Student: How does a helical minibinder cover a patch of greasy side chains ringed by charges and exposed backbone? That is the site on the target, UPF0102 protein B8X00_00290 from Acetobacter.

Target sequence: MVERRLSQQAADVHNIANKCSAQQVPASAAKRARGYESYKRGLAAEEAVCQRLRAAGWSILLQRAKTRRGEIDIVAQNGATICFVEVKQRQTLRGAAECLSVTQSRRLYRAAECLLQSHPYWQYENLRFDLFMLDAQGQMEWLEDIIRQM

Starting binder: DERRELAEGLLELLEEIRRIYRRLRRSGARFNPMEEEVLEHASEILERDFDRVEDALRRGDFDEFDDIFGRYAQRFKAALQFLKQIARRHARR

Here is the predicted structure of the unmutated complex.
């Protein structure tokens, strides 16, 4: 009994360890696979934006920064410029004003202000808000300085 | 003293915020939703913080600022930067 249980436990542990982050499962798991794929797409979208920012010379200061006024997806810095970045998975942009509501604009600005107050050591001469739009095919559109573009 | 100098620096930022804010509001320009939020925040700063800094300088009493000079400076600097960007965009008005 103990040996059989240990043998089954070893197989179960091995199976779990092999499948902890990337499991292949039967048809009843198709719903969970869609949820996992959506979760993976969200992580992939944000990471793709971080990679694009790094390739353009930006350092990532914060990700998913929570404040009492809202959440900022990414905060990045390049030289004397700090950029507050929103990532959206939507259709192609029809213009930042059409894709960013008044409520979303208020949230974004006020959350950024909270972060600036809580990080008084950040050195900058310029502040900016950028928007990344990603479609279902993973095509990426980077709108720089959305205050100017709206 | 050092606190007075810091408060004088804050007042200089507030005075510049007020000058640019008033110029933009008097310009007749239309502002997009993000620009309007910047202007509303600037208005709040001018209504709330201007008199406090002026009053502290008049009385020579800076006790309420001892722990928050850096945060106030950062807030006013950020607001001023955004106001300047808006002003440059609307410079022909």
């Amino acid at each position: 009994m103990v040996e059989r249980r240990l043998s089954q436990q070893a197989a179960d542990v091995h199976n779990i360890a092999n499948k902890c982050s990337a499991q292949q499962v039967p048809a009843s798991a198709a719903k969970r696979a869609r949820g996992y794929e959506s979760y993976k797409r969200g992580l992939a979208a944000e990471e793709a934006v971080c990679q694009r920012l790094r390739a353009a010379g930006w350092s990532i200061l914060l990700q998913r920064a929570k404040t009492r006024r809202g959440e900022i997806d990414i905060v990045a810095q390049n030289g004397a410029t700090i950029c507050f970045v929103e990532v959206k998975q939507r259709q192609t942009l029809r213009g930042a004003a059409e894709c960013l509501s008044v409520t979303q604009s208020r949230r974004l600005y006020r959350a950024a202000e909270c972060l600036l107050q809580s990080h008084p050591y950040w050195q900058y001469e310029n502040l900016r808000f950028d928007l990344f739009m990603l479609d279902a095919q993973g095509q990426m559109e980077w709108l720089e300085d959305i205050i100017r573009q709206m | 003293d050092e606190r007075r100098e810091l408060a004088e620096g804050l007042l200089e930022l507030l005075e510049e915020i007020r000058r640019i804010y008033r110029r933009l509001r008097r310009s007749g320009a239309r502002f997009n939703p993000m620009e309007e939020e910047v202007l509303e925040h600037a208005s709040e700063i001018l209504e709330r913080d201007f008199d406090r800094v002026e009053d502290a300088l008049r009385r020579g009493d800076f006790d309420e600022f001892d722990d928050i000079f850096g945060r106030y400076a950062q807030r006013f600097k950020a607001a001023l930067q955004f106001l300047k960007q808006i002003a440059r965009r609307h410079a022909r008005r």

Tutor: It has to bury the nonpolar surface while giving the polar groups partners, here using its second and fourth helices. Every residue we discuss from position 100 upward is the target's, and the rest are the binder's. All structures and effects are computed, with no experimental confirmation.

Student: The first trial puts leucine in place of both Val38 and Arg75. What happens?

Tutor: The pair is expected to hurt badly. Val38 rests against Tyr109, while Arg75 forms a salt bridge with Glu113 and a hydrogen bond to Gln117. With the leucines, no reliable complex emerges, and neither substitution can be singled out. The starting design remains our reference, the best so far.

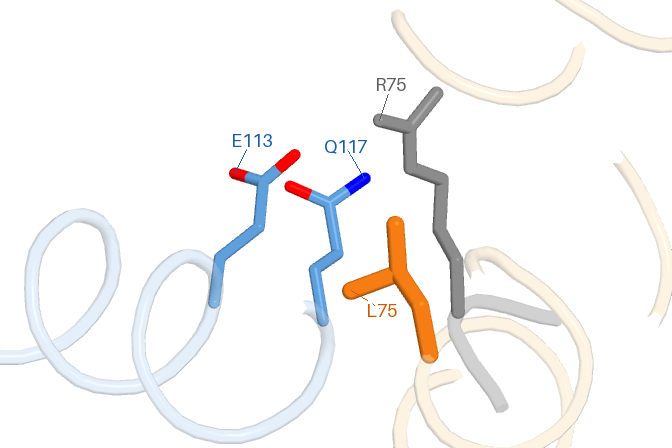
Leucine in place of Arg75 near Glu113 and Gln117, with the old side chain gray, the new one orange and target residues blue. Only one of the repeated predictions is pictured each time, with dashes for its possible hydrogen bonds; some don't hold up in repeat predictions, and the text doesn't count them.

Student: And tyrosine in place of Val38, alone?

Tutor: It is predicted to be severely damaging, again leaving the binder without a dependable placement. Both variants enlarge Val38, so I infer that there is little spare room beside Tyr109.

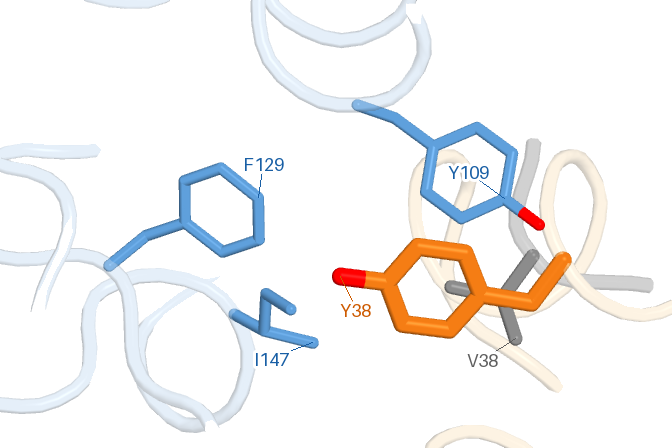
Tyrosine in place of Val38, with Tyr109, Phe129 and Ile147.

Student: What about lysine in place of Gln85?

Tutor: That outperforms the reference by a wide margin in silico and replaces it. Lysine keeps glutamine's hydrogen bond to the Leu127 backbone and adds a salt bridge with Asp145, a plausible source of the gain. Elsewhere, Glu40 pairs with Arg106, though Asn32 loses its bond to the Ile147 backbone.

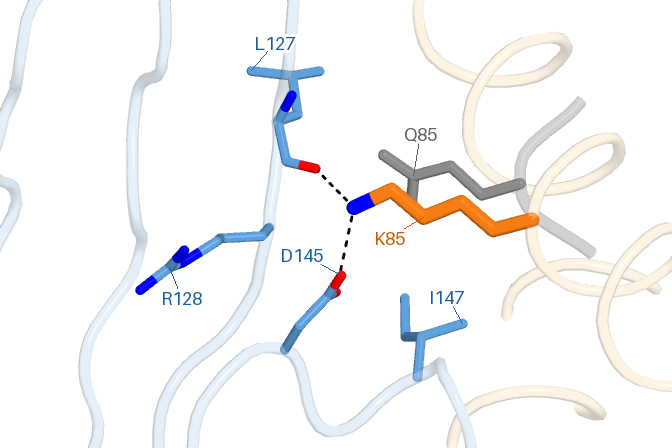
Lysine in place of Gln85, with Leu127, Arg128, Asp145 and Ile147.

Student: Suppose we put valine in place of Met34 and aspartate in place of Glu44.

Tutor: Together they are expected to hurt greatly. Methionine reaches Leu100, Leu108 and Phe129, which valine misses, and aspartate drops the salt bridge to Arg110. The binder also shifts. Both side chains may be too short, but their effects can't be separated.

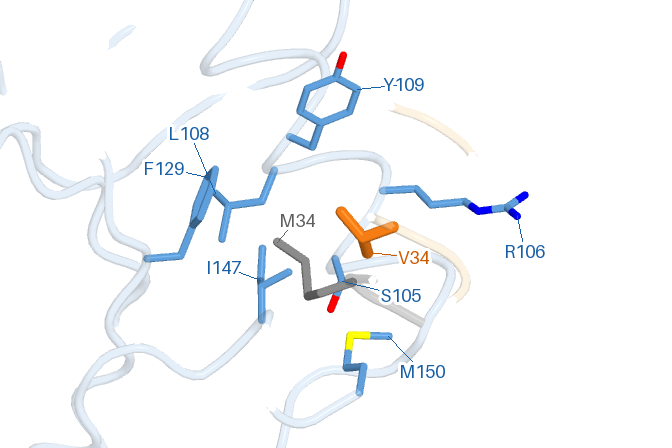
Valine in place of Met34, with Ser105, Leu108, Tyr109, Phe129 and Ile147.

Student: How about phenylalanine in place of Gln81, with aspartate in place of Arg89?

Tutor: This underperforms in silico. Gln81 hydrogen-bonds to the backbone of Glu125 and Leu127, whereas a phenyl ring can only lean against that stretch. Aspartate gives up arginine's bonds to the Ile147 and Arg148 backbone, and Lys85 loses its bond to Leu127. Lost hydrogen bonding is a reasonable suspect.

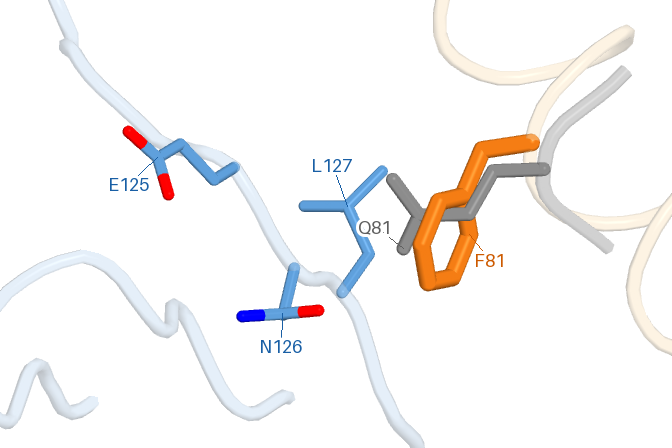
Phenylalanine in place of Gln81, with Glu125, Asn126 and Leu127.

Student: What of methionine in place of Ala78 and glutamate in place of Ala79?

Tutor: The combination is predicted to be advantageous and becomes the reference. The alanines hardly reach the target. Met78 nestles among Tyr109, Ala112, Glu113, Leu116 and Leu127, while Glu79 hydrogen-bonds to Tyr109, which His41 stops doing. Filling a largely nonpolar hollow and partnering the tyrosine could each contribute.

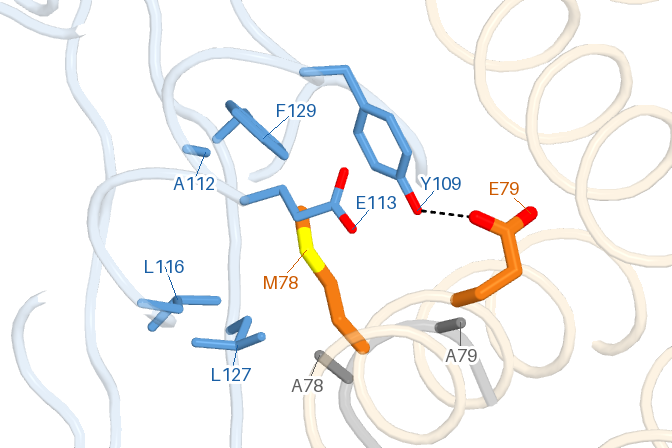
Methionine and glutamate in place of Ala78 and Ala79, with Tyr109, Ala112, Glu113, Leu116 and Leu127.

Student: Does arginine in place of Glu36 matter?

Tutor: It is predicted to be tolerated, with no gain, so the reference stands. Neither side chain holds a lasting contact with the target, which probably explains why reversing the charge does so little.

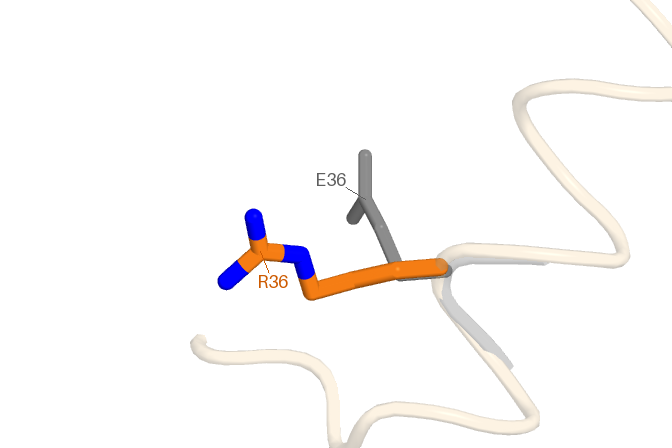
Arginine in place of Glu36, with no target residue close enough to draw.

Student: And tryptophan in place of Gln81, together with valine in place of Arg89?

Tutor: Those are expected to hurt. Tryptophan touches Leu127 but makes neither of glutamine's backbone bonds, and valine only grazes Gln149, where arginine bonded to the backbone of Gln149 and Met150. The binder shifts, and Met34 leaves Leu100 and Phe129. Either substitution could be responsible.

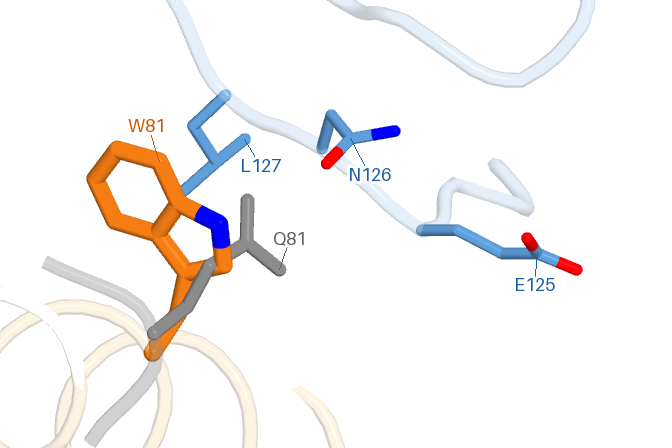
Tryptophan in place of Gln81, with Glu125, Asn126 and Leu127.

Student: What follows from threonine in place of His41 and methionine in place of Phe82?

Tutor: The design underperforms sharply in silico. Threonine still meets Tyr109 but loses histidine's contact with Arg110 and its hydrogen bond to Glu113. Methionine retains Tyr109, Leu127 and Phe129, yet misses Arg128 and Ile147. The rings seem to cover this surface better, though their shares are unknown.

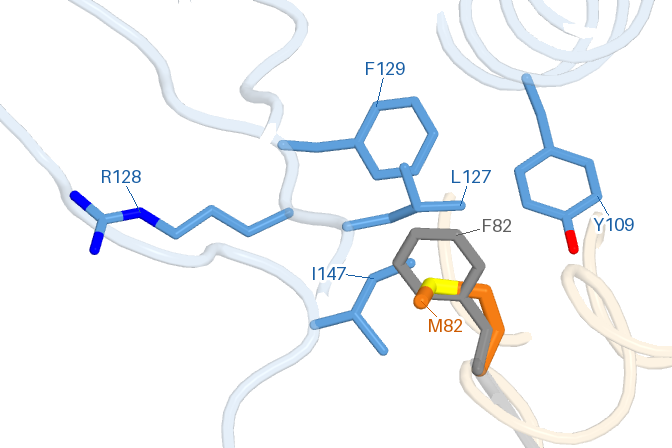
Methionine in place of Phe82, with Tyr109, Leu127, Arg128, Phe129 and Ile147.

Student: What does glutamine in place of Arg89 do?

Tutor: It comes out level with the reference in silico. Arginine lies along Arg148, Gln149 and Met150, while glutamine touches just Arg148 and bonds to its backbone. A positive charge appears unnecessary here.

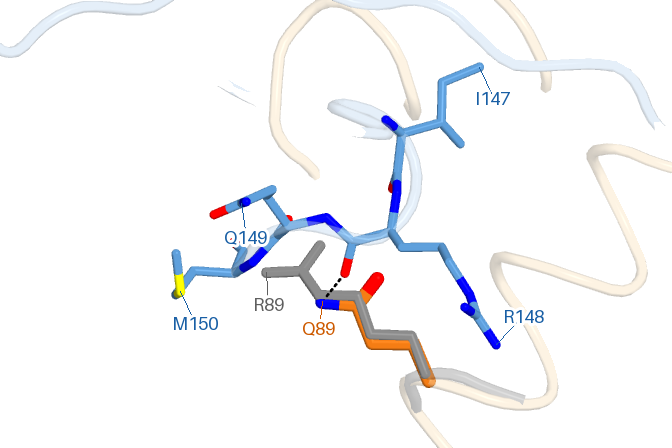
Glutamine in place of Arg89, with Ile147, Arg148, Gln149 and Met150.

Student: And alanine in place of Gln74, with tyrosine in place of Arg89?

Tutor: Little change is expected. Alanine stays against Leu116 and Gln117 without glutamine's hydrogen bond to the latter, and tyrosine rests on Arg148 without bonding to the backbone. Those polar links look dispensable.

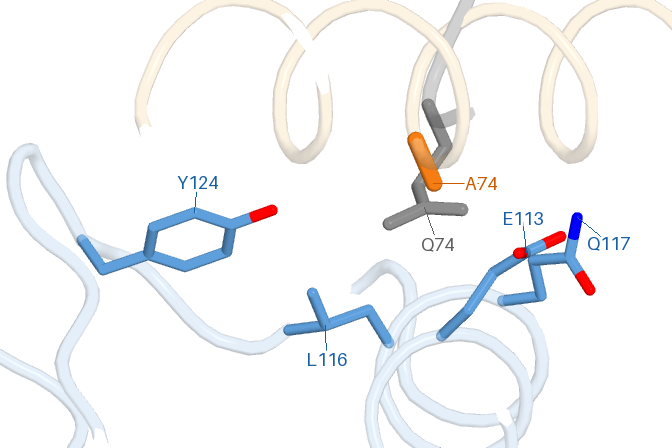
Alanine in place of Gln74, with Glu113, Leu116, Gln117 and Tyr124.

Student: How does leucine in place of Arg89 fare?

Tutor: It is predicted to be tolerated. Leucine keeps only the contact with Arg148, so arginine's backbone bonds apparently add little. That points toward position 81 in the earlier paired losses, although aspartate and valine at 89 could carry their own costs.

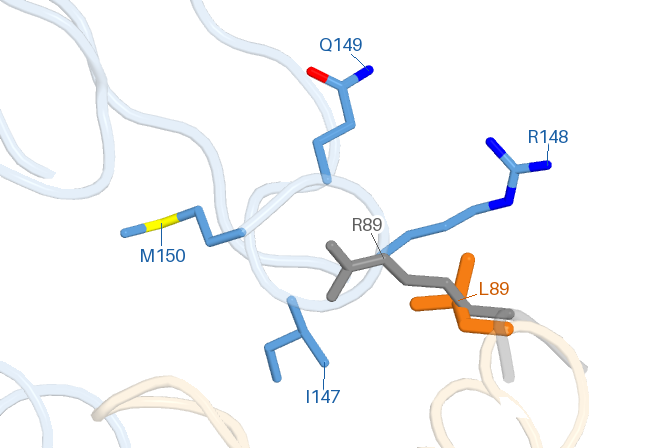
Leucine in place of Arg89, with Ile147, Arg148, Gln149 and Met150.

Student: What about tyrosine in place of Arg88 and phenylalanine in place of Arg89?

Tutor: They are expected neither to help nor to hurt. Position 88 has no persistent target partner before or after, and phenylalanine lies against Arg148 much as leucine does. Aromatic bulk seems to buy nothing at this edge.

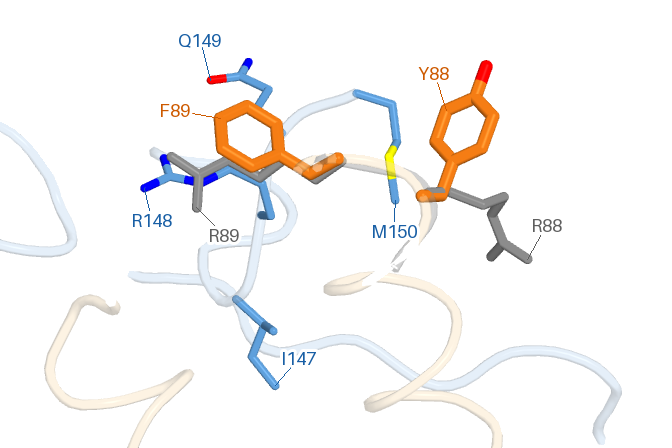
Tyrosine and phenylalanine in place of Arg88 and Arg89, with Ile147, Arg148, Gln149 and Met150.

Student: And serine in place of Arg75?

Tutor: In silico it matches the reference. A hydrogen bond to Glu113 replaces the salt bridge, so a small polar group seems sufficient. Leucine could offer neither, so this doesn't clear it of blame in the first trial.

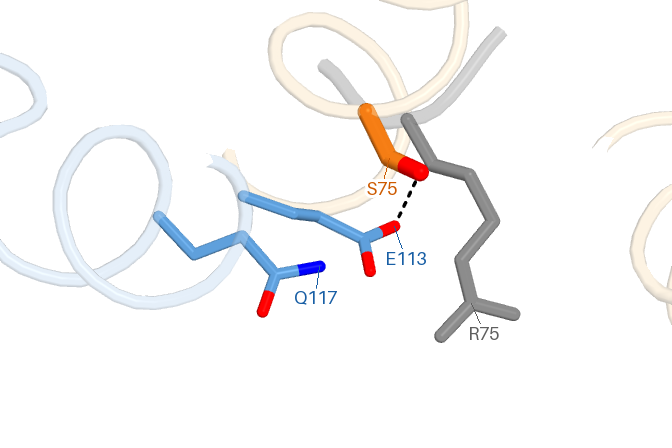
Serine in place of Arg75, with Glu113 and Gln117.

Student: What happens with proline in place of Glu37 and glutamine in place of Glu79?

Tutor: The pair is predicted to be tolerated, without improvement. Glutamine preserves the hydrogen bond to Tyr109. Proline stays beside Ser105 and Arg106 but loses Tyr109 and the salt bridges to Arg106 and Arg110. The contacts don't explain why that costs so little.

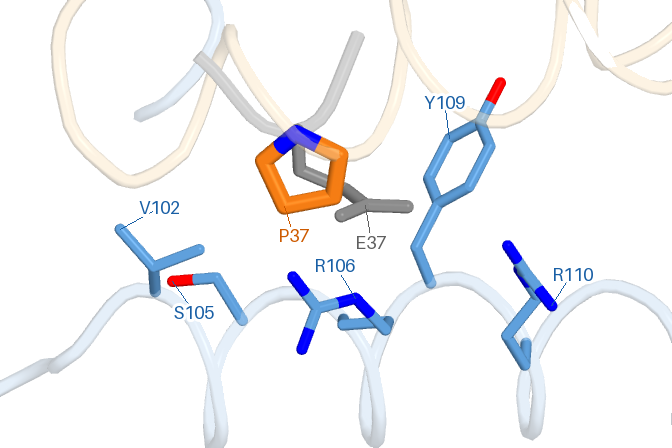
Proline in place of Glu37, with Val102, Ser105, Arg106, Tyr109 and Arg110.

Student: Which design comes out best overall?

Tutor: The one carrying Lys85, Met78 and Glu79. It far outperforms the start in silico, and its interface is predicted with confidence.

Final binder: DERRELAEGLLELLEEIRRIYRRLRRSGARFNPMEEEVLEHASEILERDFDRVEDALRRGDFDEFDDIFGRYAQRFKMELQFLKKIARRHARR

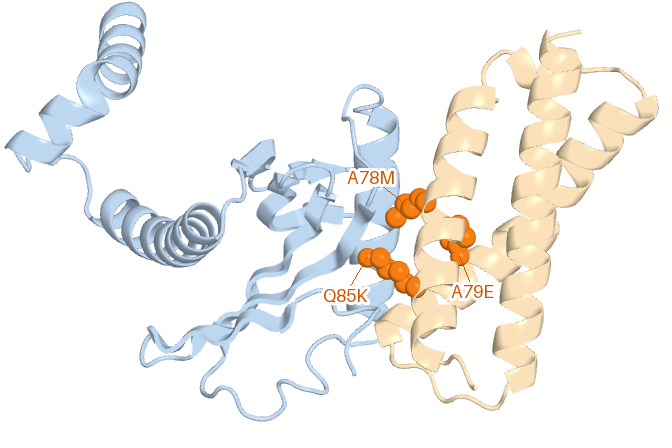
The final complex, with the target pale blue, the binder pale orange and side chains that differ from the start as orange spheres.

Student: So what does this target want from a binder?

Tutor: The predictions favor a nonpolar core around the target's Tyr109, Leu127, Phe129 and Ile147, built from long methionines at 34 and 78, aromatic Phe82 and compact Val38. Around it, they favor Lys85 reaching Asp145, Gln81 bonding to exposed backbone, a hydrogen-bonding partner for Tyr109 at 79, His41 beside Glu113, and Glu44 facing Arg106 and Arg110. Only Lys85 and Val38 rest on single substitutions; the other preferences are inferred from pairs.

They disfavor enlarging Val38, putting aromatic rings at 81, shortening Met34 and Glu44 together, and removing the rings at 41 and 82 together. Positions 36, 37, 74, 88 and 89 accept some quite different side chains, and 75 accepts serine, with no predicted gain.